The target is a DUF2093 domain-containing protein from Pseudomonadota. The site is a helix near its C-terminus, together with neighbouring loops.

Target sequence: MLMSQSGRLARLHYLSGGFRQLSAGDHVVCAVSGQTIPLDMLRYWCAERQEAYATAEISVRRHLEGK

The binder is an antibody Fv, which starts as: VH: QVQLVQSGAEVKKPGSSVKVSCKASGGTDSNYLIHWVRQAPGQGLEWMGIILFSSDLPYYNQRFKGRVTITADESTSTAYMELSSLRSEDTAVYYCARTEKDTGLSLYIDVWGQGTLVTVSS VL: DIVMTQTPLSLSVTPGQPASISCRSSQSLVSPYFPTSLHWYLQKPGQSPQLLIYEVSKRASGVPDRFSGSGSGTDFTLKISRVEAEDVGVYYCMQLHKLPFTFGQGTKLEIK

Residues are numbered sequentially along VH, VL and the target. All structures here are predicted, and every effect on binding is a computational judgement of the modelled interface, not a measurement. Each mutant is compared with the parent sequence, meaning the best design so far.

How should VH L107I rank against the parent sequence in predicted binding?

About level, so the mutation is not kept. The starting design has no reliable placement on the target, which leaves its contacts unknown. In the mutant, Ile107 of CDR-H3 rests against target Arg61. Leucine and isoleucine share size and hydrophobicity, which may be why the exchange matters little.

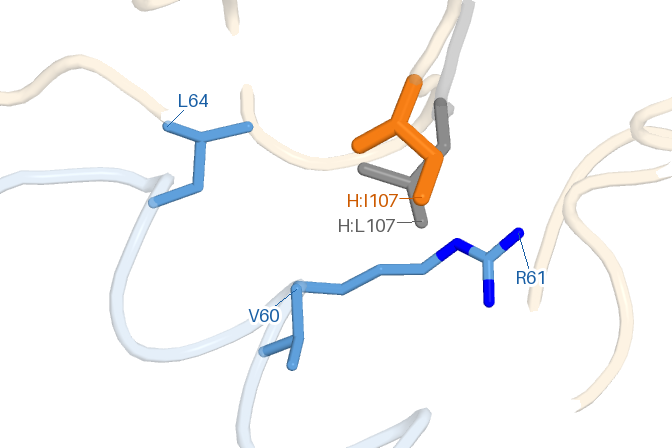
VH L107I beside target Val60, Arg61 and Leu64, with the old side chain gray, the new one orange and target residues blue. In every panel, a dashed line is a polar contact in that particular model; the description keeps to bonds found in a majority of the models.

Is VL L96Y expected to increase affinity for the target?

No, a decrease is expected. A larger aromatic side chain with a hydroxyl replaces a leucine in CDR-L3. It may fit poorly, but neither version is placed firmly enough to show this.

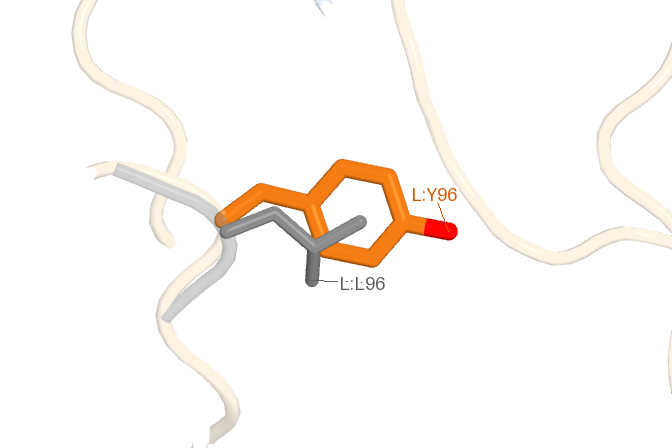
VL L96Y, with the old binder laid onto the new pose and no target residue near enough to draw.

Would VH L107E + VL L99R be predicted to lose grip on the target?

Yes, its modelled grip loosens. Leucines in CDR-H3 and CDR-L3 both become charged, with no dependable contacts before or after. Losing hydrophobic surface is a plausible cost, though neither mutation can be blamed individually.

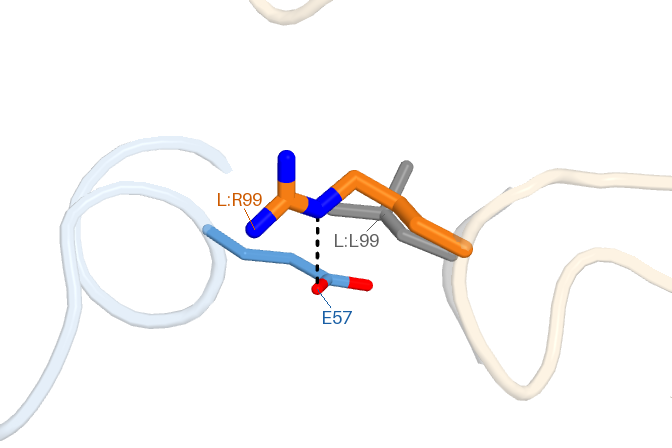
VL L99R near target Glu57, with the old binder superimposed on the new pose.

Where should VL L99A rank in predicted binding?

Below the parent sequence. Alanine shortens this CDR-L3 side chain without adding charge. Both poses are uncertain, but the result suggests that the leucine's bulk is useful.

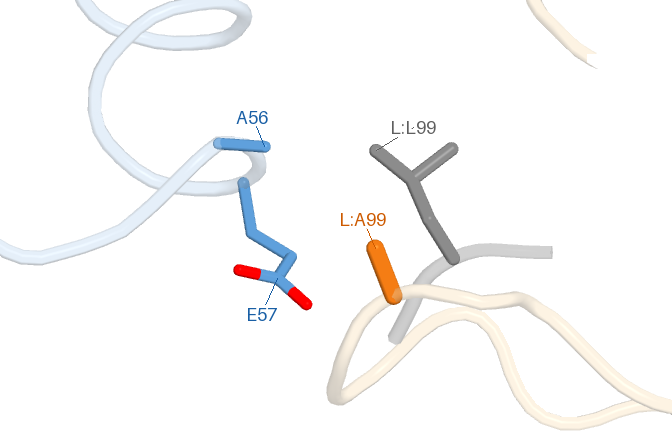
VL L99A beside target Ala56 and Glu57.

Is VH Y59V expected to raise affinity?

No, it is expected to lower it. Valine removes an aromatic ring and a hydroxyl from CDR-H2, reducing its reach and its capacity for hydrogen bonding. Without a trustworthy pose for either version, contacts cannot say which matters.

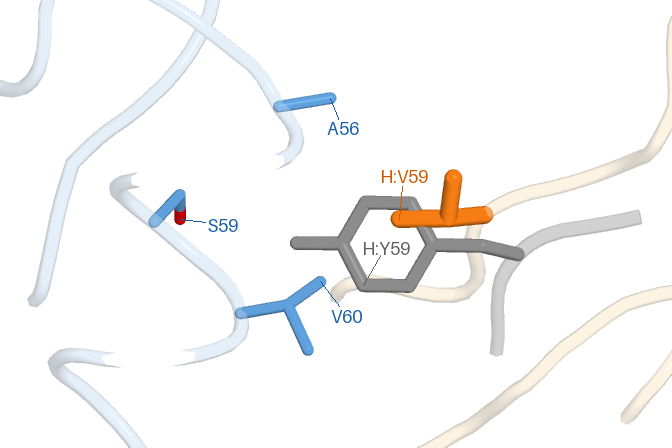
VH Y59V with target Ala56, Ser59 and Val60.

If VL F34V were made, would its hold be expected to weaken?

Yes, a weaker hold is predicted. A broad ring in CDR-L1 gives way to a small branched side chain. Neither version docks convincingly, so lost packing area is only a possible explanation.

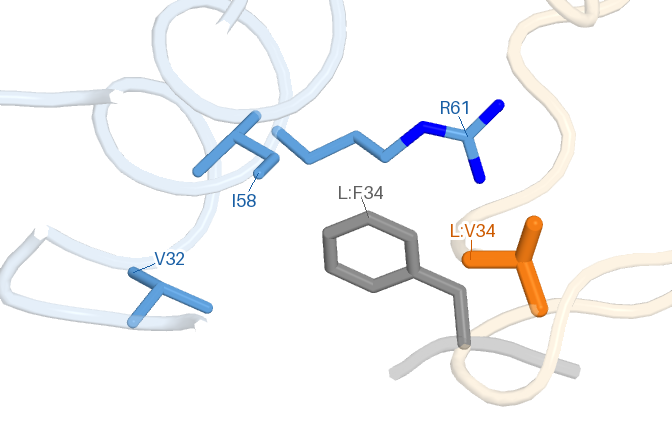
VL F34V with target Val32, Ile58 and Arg61.

How should VL F34L + K98S compare with the parent sequence?

It ranks lower in predicted binding. Leucine keeps the CDR-L1 position hydrophobic without a ring, while serine removes a positive charge from CDR-L3. Contacts are unresolved in both designs, and the two effects cannot be separated.

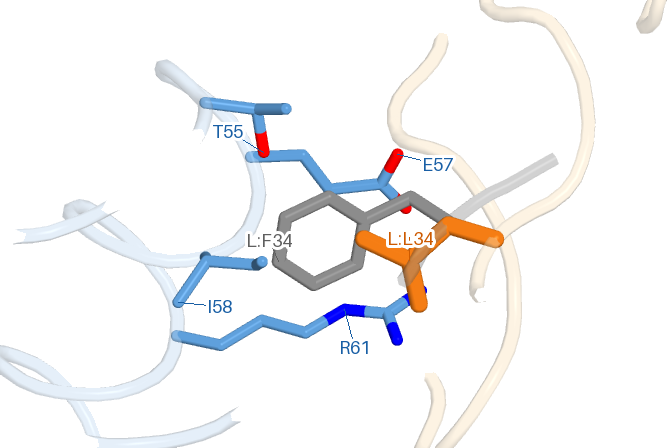
VL F34L with target Thr55, Glu57, Ile58 and Arg61, the old binder overlaid on the new pose.

Is higher affinity expected from VL F34K?

No, predicted affinity falls. Lysine puts a flexible, charged chain in place of the ring, again with no reliable pose. Since valine also does worse, the loss of phenylalanine may matter more than the added charge.

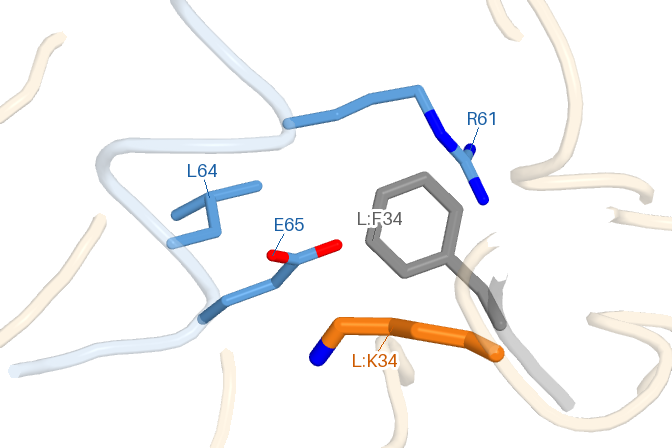
VL F34K with target Arg61, Leu64 and Glu65, the old binder laid onto the new pose.

Would VH N31L + VL F34D loosen the modelled grip?

Yes, it is predicted to loosen. CDR-H1 gains a hydrophobic side chain and CDR-L1 an acidic one, with no settled contacts to interpret. The pairing obscures the cause, but every mutant lacking VL Phe34 ranks lower, consistent with a preference for its ring.

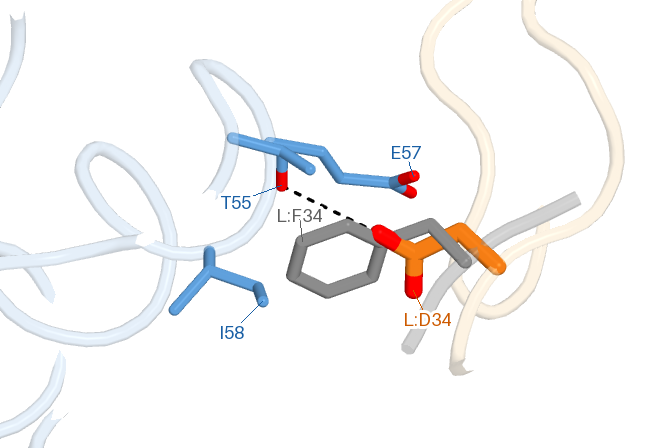
VL F34D with target Thr55, Glu57 and Ile58, the old binder superimposed on the new pose.

How should VH E100P rank in predicted binding?

Above the starting design, so it becomes the parent sequence. The binder, previously without a reliable placement, now takes a defined pose in which Pro100 of CDR-H3 just grazes target Leu64. So slight a contact is unlikely to explain the gain. Proline may restrict the loop to a suitable shape, or removing the glutamate's charge may ease its approach to a hydrophobic part of the helix.

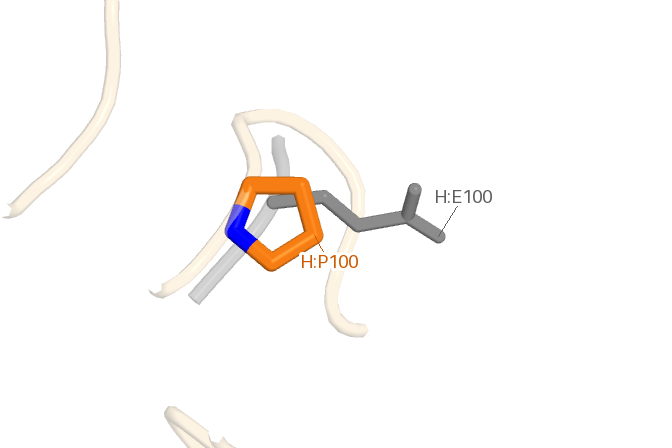
VH E100P, with no target residue close enough to be drawn.

Is VH P58K expected to increase affinity?

Yes, an increase is expected, and it joins E100P in the parent sequence. Neither proline nor lysine at this CDR-H2 position keeps steady contact with the target, and neighbouring VH Tyr59 loses a hydrogen bond to target Ser59. The contacts therefore do not explain the gain. Releasing proline's constraint on the backbone might help indirectly.

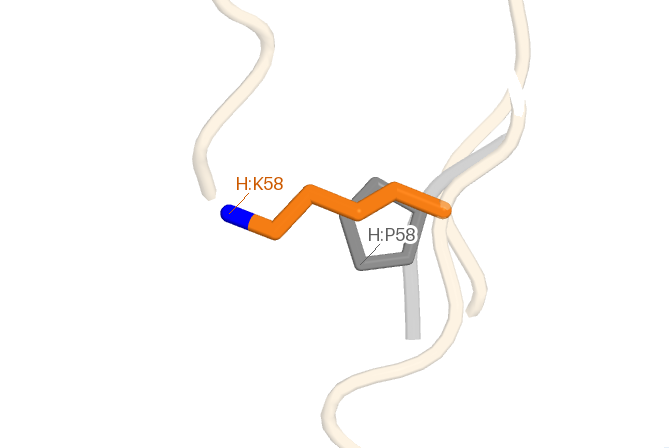
VH P58K, with no target residue within drawing distance.

If VL L99Y were made, would it be expected to lose grip?

Yes, its predicted grip loosens greatly. In the parent sequence, VL Leu99 lies against target Ala56 and Glu57 and makes a backbone hydrogen bond to Glu57. With tyrosine, the binder no longer has a reliable pose. The long, rigid ring may not fit where the loop comes so close to the helix.

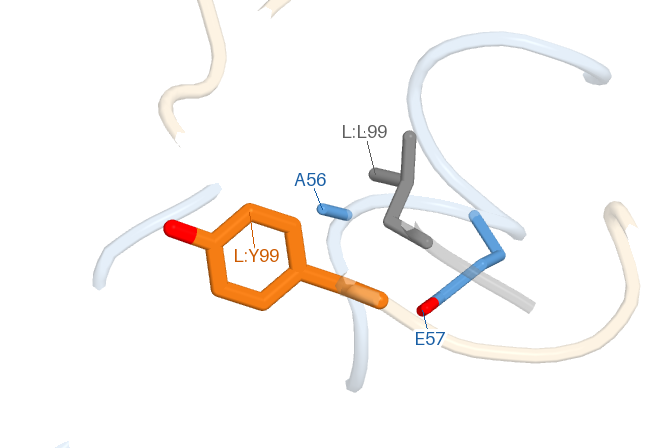
VL L99Y beside target Ala56 and Glu57.

Where should VH Y32N + D102T rank against the parent sequence?

Above it in predicted binding, and both mutations are carried forward. In CDR-H1, Tyr32 only brushes target Leu64, and Asn32 has no consistent contact. In CDR-H3, Asp102 lightly touches target Glu65, whereas Thr102 skims Leu64, Glu65 and Gly66.

Elsewhere, VH Gly104 gains a backbone hydrogen bond to target Glu65, and VH Leu105 gains packing against target Arg62. VH Asn31 loses its hydrogen bond to the backbone of target Leu64, and VL Phe34 loses its packing with target Ile58. Removing a negative charge near Glu65 may let CDR-H3 settle closer, but neither mutation is tested alone, so the credit belongs to the pair.

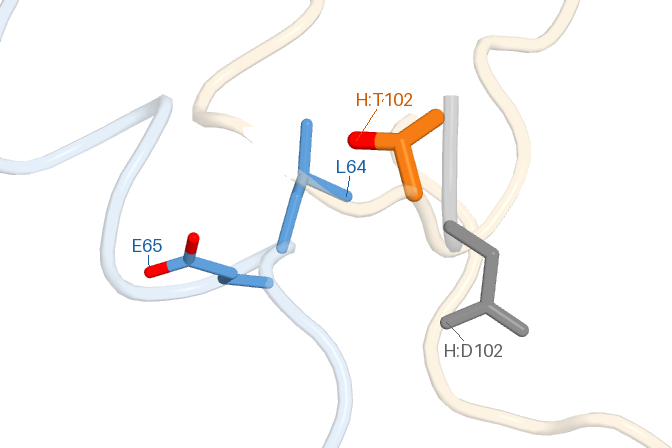
VH D102T beside target Leu64 and Glu65.

Is VL L99A expected to raise the affinity of this parent sequence?

No, a large decrease is expected. VL Leu99 packs against target Glu57 and makes a backbone hydrogen bond to it, while the alanine mutant has no dependable pose. Alanine has the same backbone groups, so the leucine side chain probably helps hold them in place. Together with the tyrosine result, this suggests a position sensitive to both size and shape.

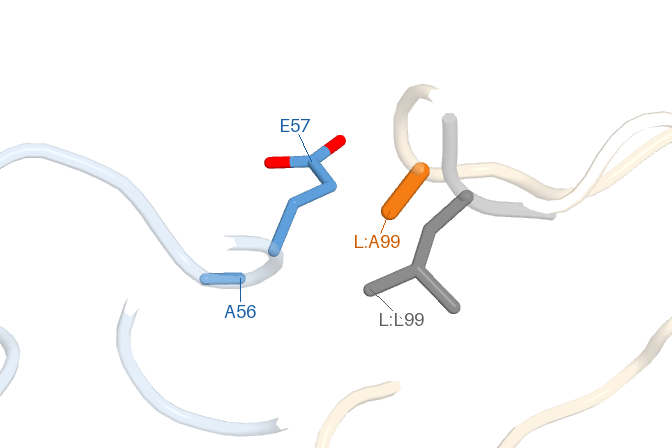
VL L99A with target Ala56 and Glu57.

Would VL S37Q be predicted to weaken the hold on the target?

Yes, the computed hold is far weaker. Ser37 in CDR-L1 forms a hydrogen bond with target Arg61, and with glutamine the binder's placement becomes uncertain. Glutamine can also accept hydrogen bonds, so its greater length is the likelier problem: it may crowd the arginine.

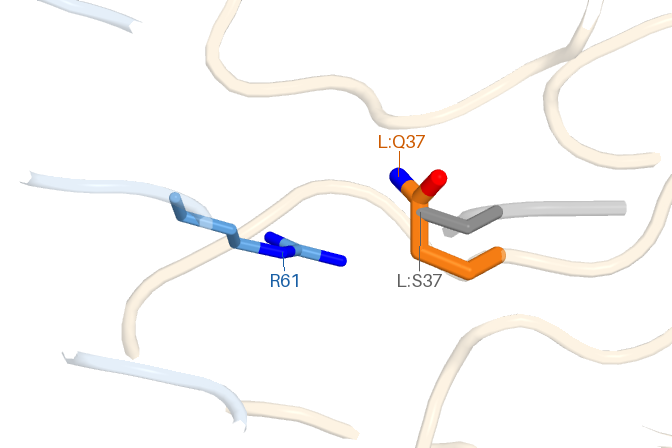
VL S37Q beside target Arg61.

How should VH G104N rank in predicted binding?

About level with the parent sequence, which stays unchanged. Glycine and asparagine at this CDR-H3 position both make a backbone hydrogen bond to target Glu65. That bond needs no binder side chain, which may explain the tolerance.

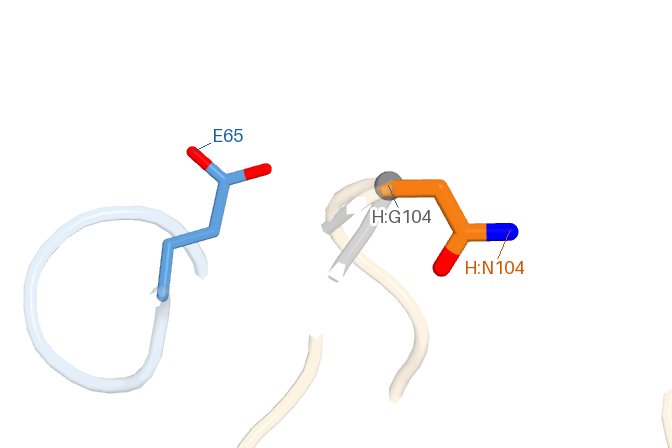
VH G104N beside target Glu65.

The best design overall carries VH Y32N + P58K + E100P + D102T, with VL unchanged. It ranks far above the start in predicted binding, and its interface is modelled with moderate confidence.

Its sequence is: VH: QVQLVQSGAEVKKPGSSVKVSCKASGGTDSNNLIHWVRQAPGQGLEWMGIILFSSDLKYYNQRFKGRVTITADESTSTAYMELSSLRSEDTAVYYCARTPKTTGLSLYIDVWGQGTLVTVSS VL: DIVMTQTPLSLSVTPGQPASISCRSSQSLVSPYFPTSLHWYLQKPGQSPQLLIYEVSKRASGVPDRFSGSGSGTDFTLKISRVEAEDVGVYYCMQLHKLPFTFGQGTKLEIK

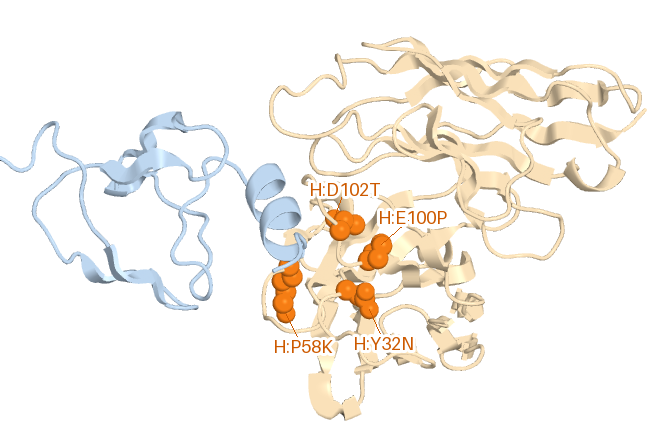
The whole final complex, with the target pale blue, the binder pale orange and side chains that differ from the start as orange spheres.

The predictions favor a binder that covers the target helix with hydrophobic and aromatic side chains. VH Leu33, Ile50 and Tyr59 meet target Val60, with Tyr59 also reaching target Tyr44 and Ala56. VH Leu52 and Leu57 lie against target His63, while VH Leu33 and Thr99 cover target Leu64.

Target Arg61 draws on both chains. VH Leu105, VH Leu107 and VL Phe34 pack around it, VL Ser37 forms a hydrogen bond to it, and VH Leu105 and VL Leu96 add backbone hydrogen bonds. Toward either end of the helix, VL Leu99 holds target Glu57 and the backbone of VH Gly104 bonds to target Glu65.

Among the side chains compared, the predictions prefer leucine at VL 96 and 99, aromatic rings at VL 34 and VH 59, and a small polar serine at VL 37. They also favor VH Pro100, Lys58 and the Asn32 and Thr102 pair, all of which touch the target little or not at all. Isoleucine at VH 107 and asparagine at VH 104 are tolerated where tested. The changes most to avoid are shrinking or enlarging VL Leu99 and lengthening VL Ser37.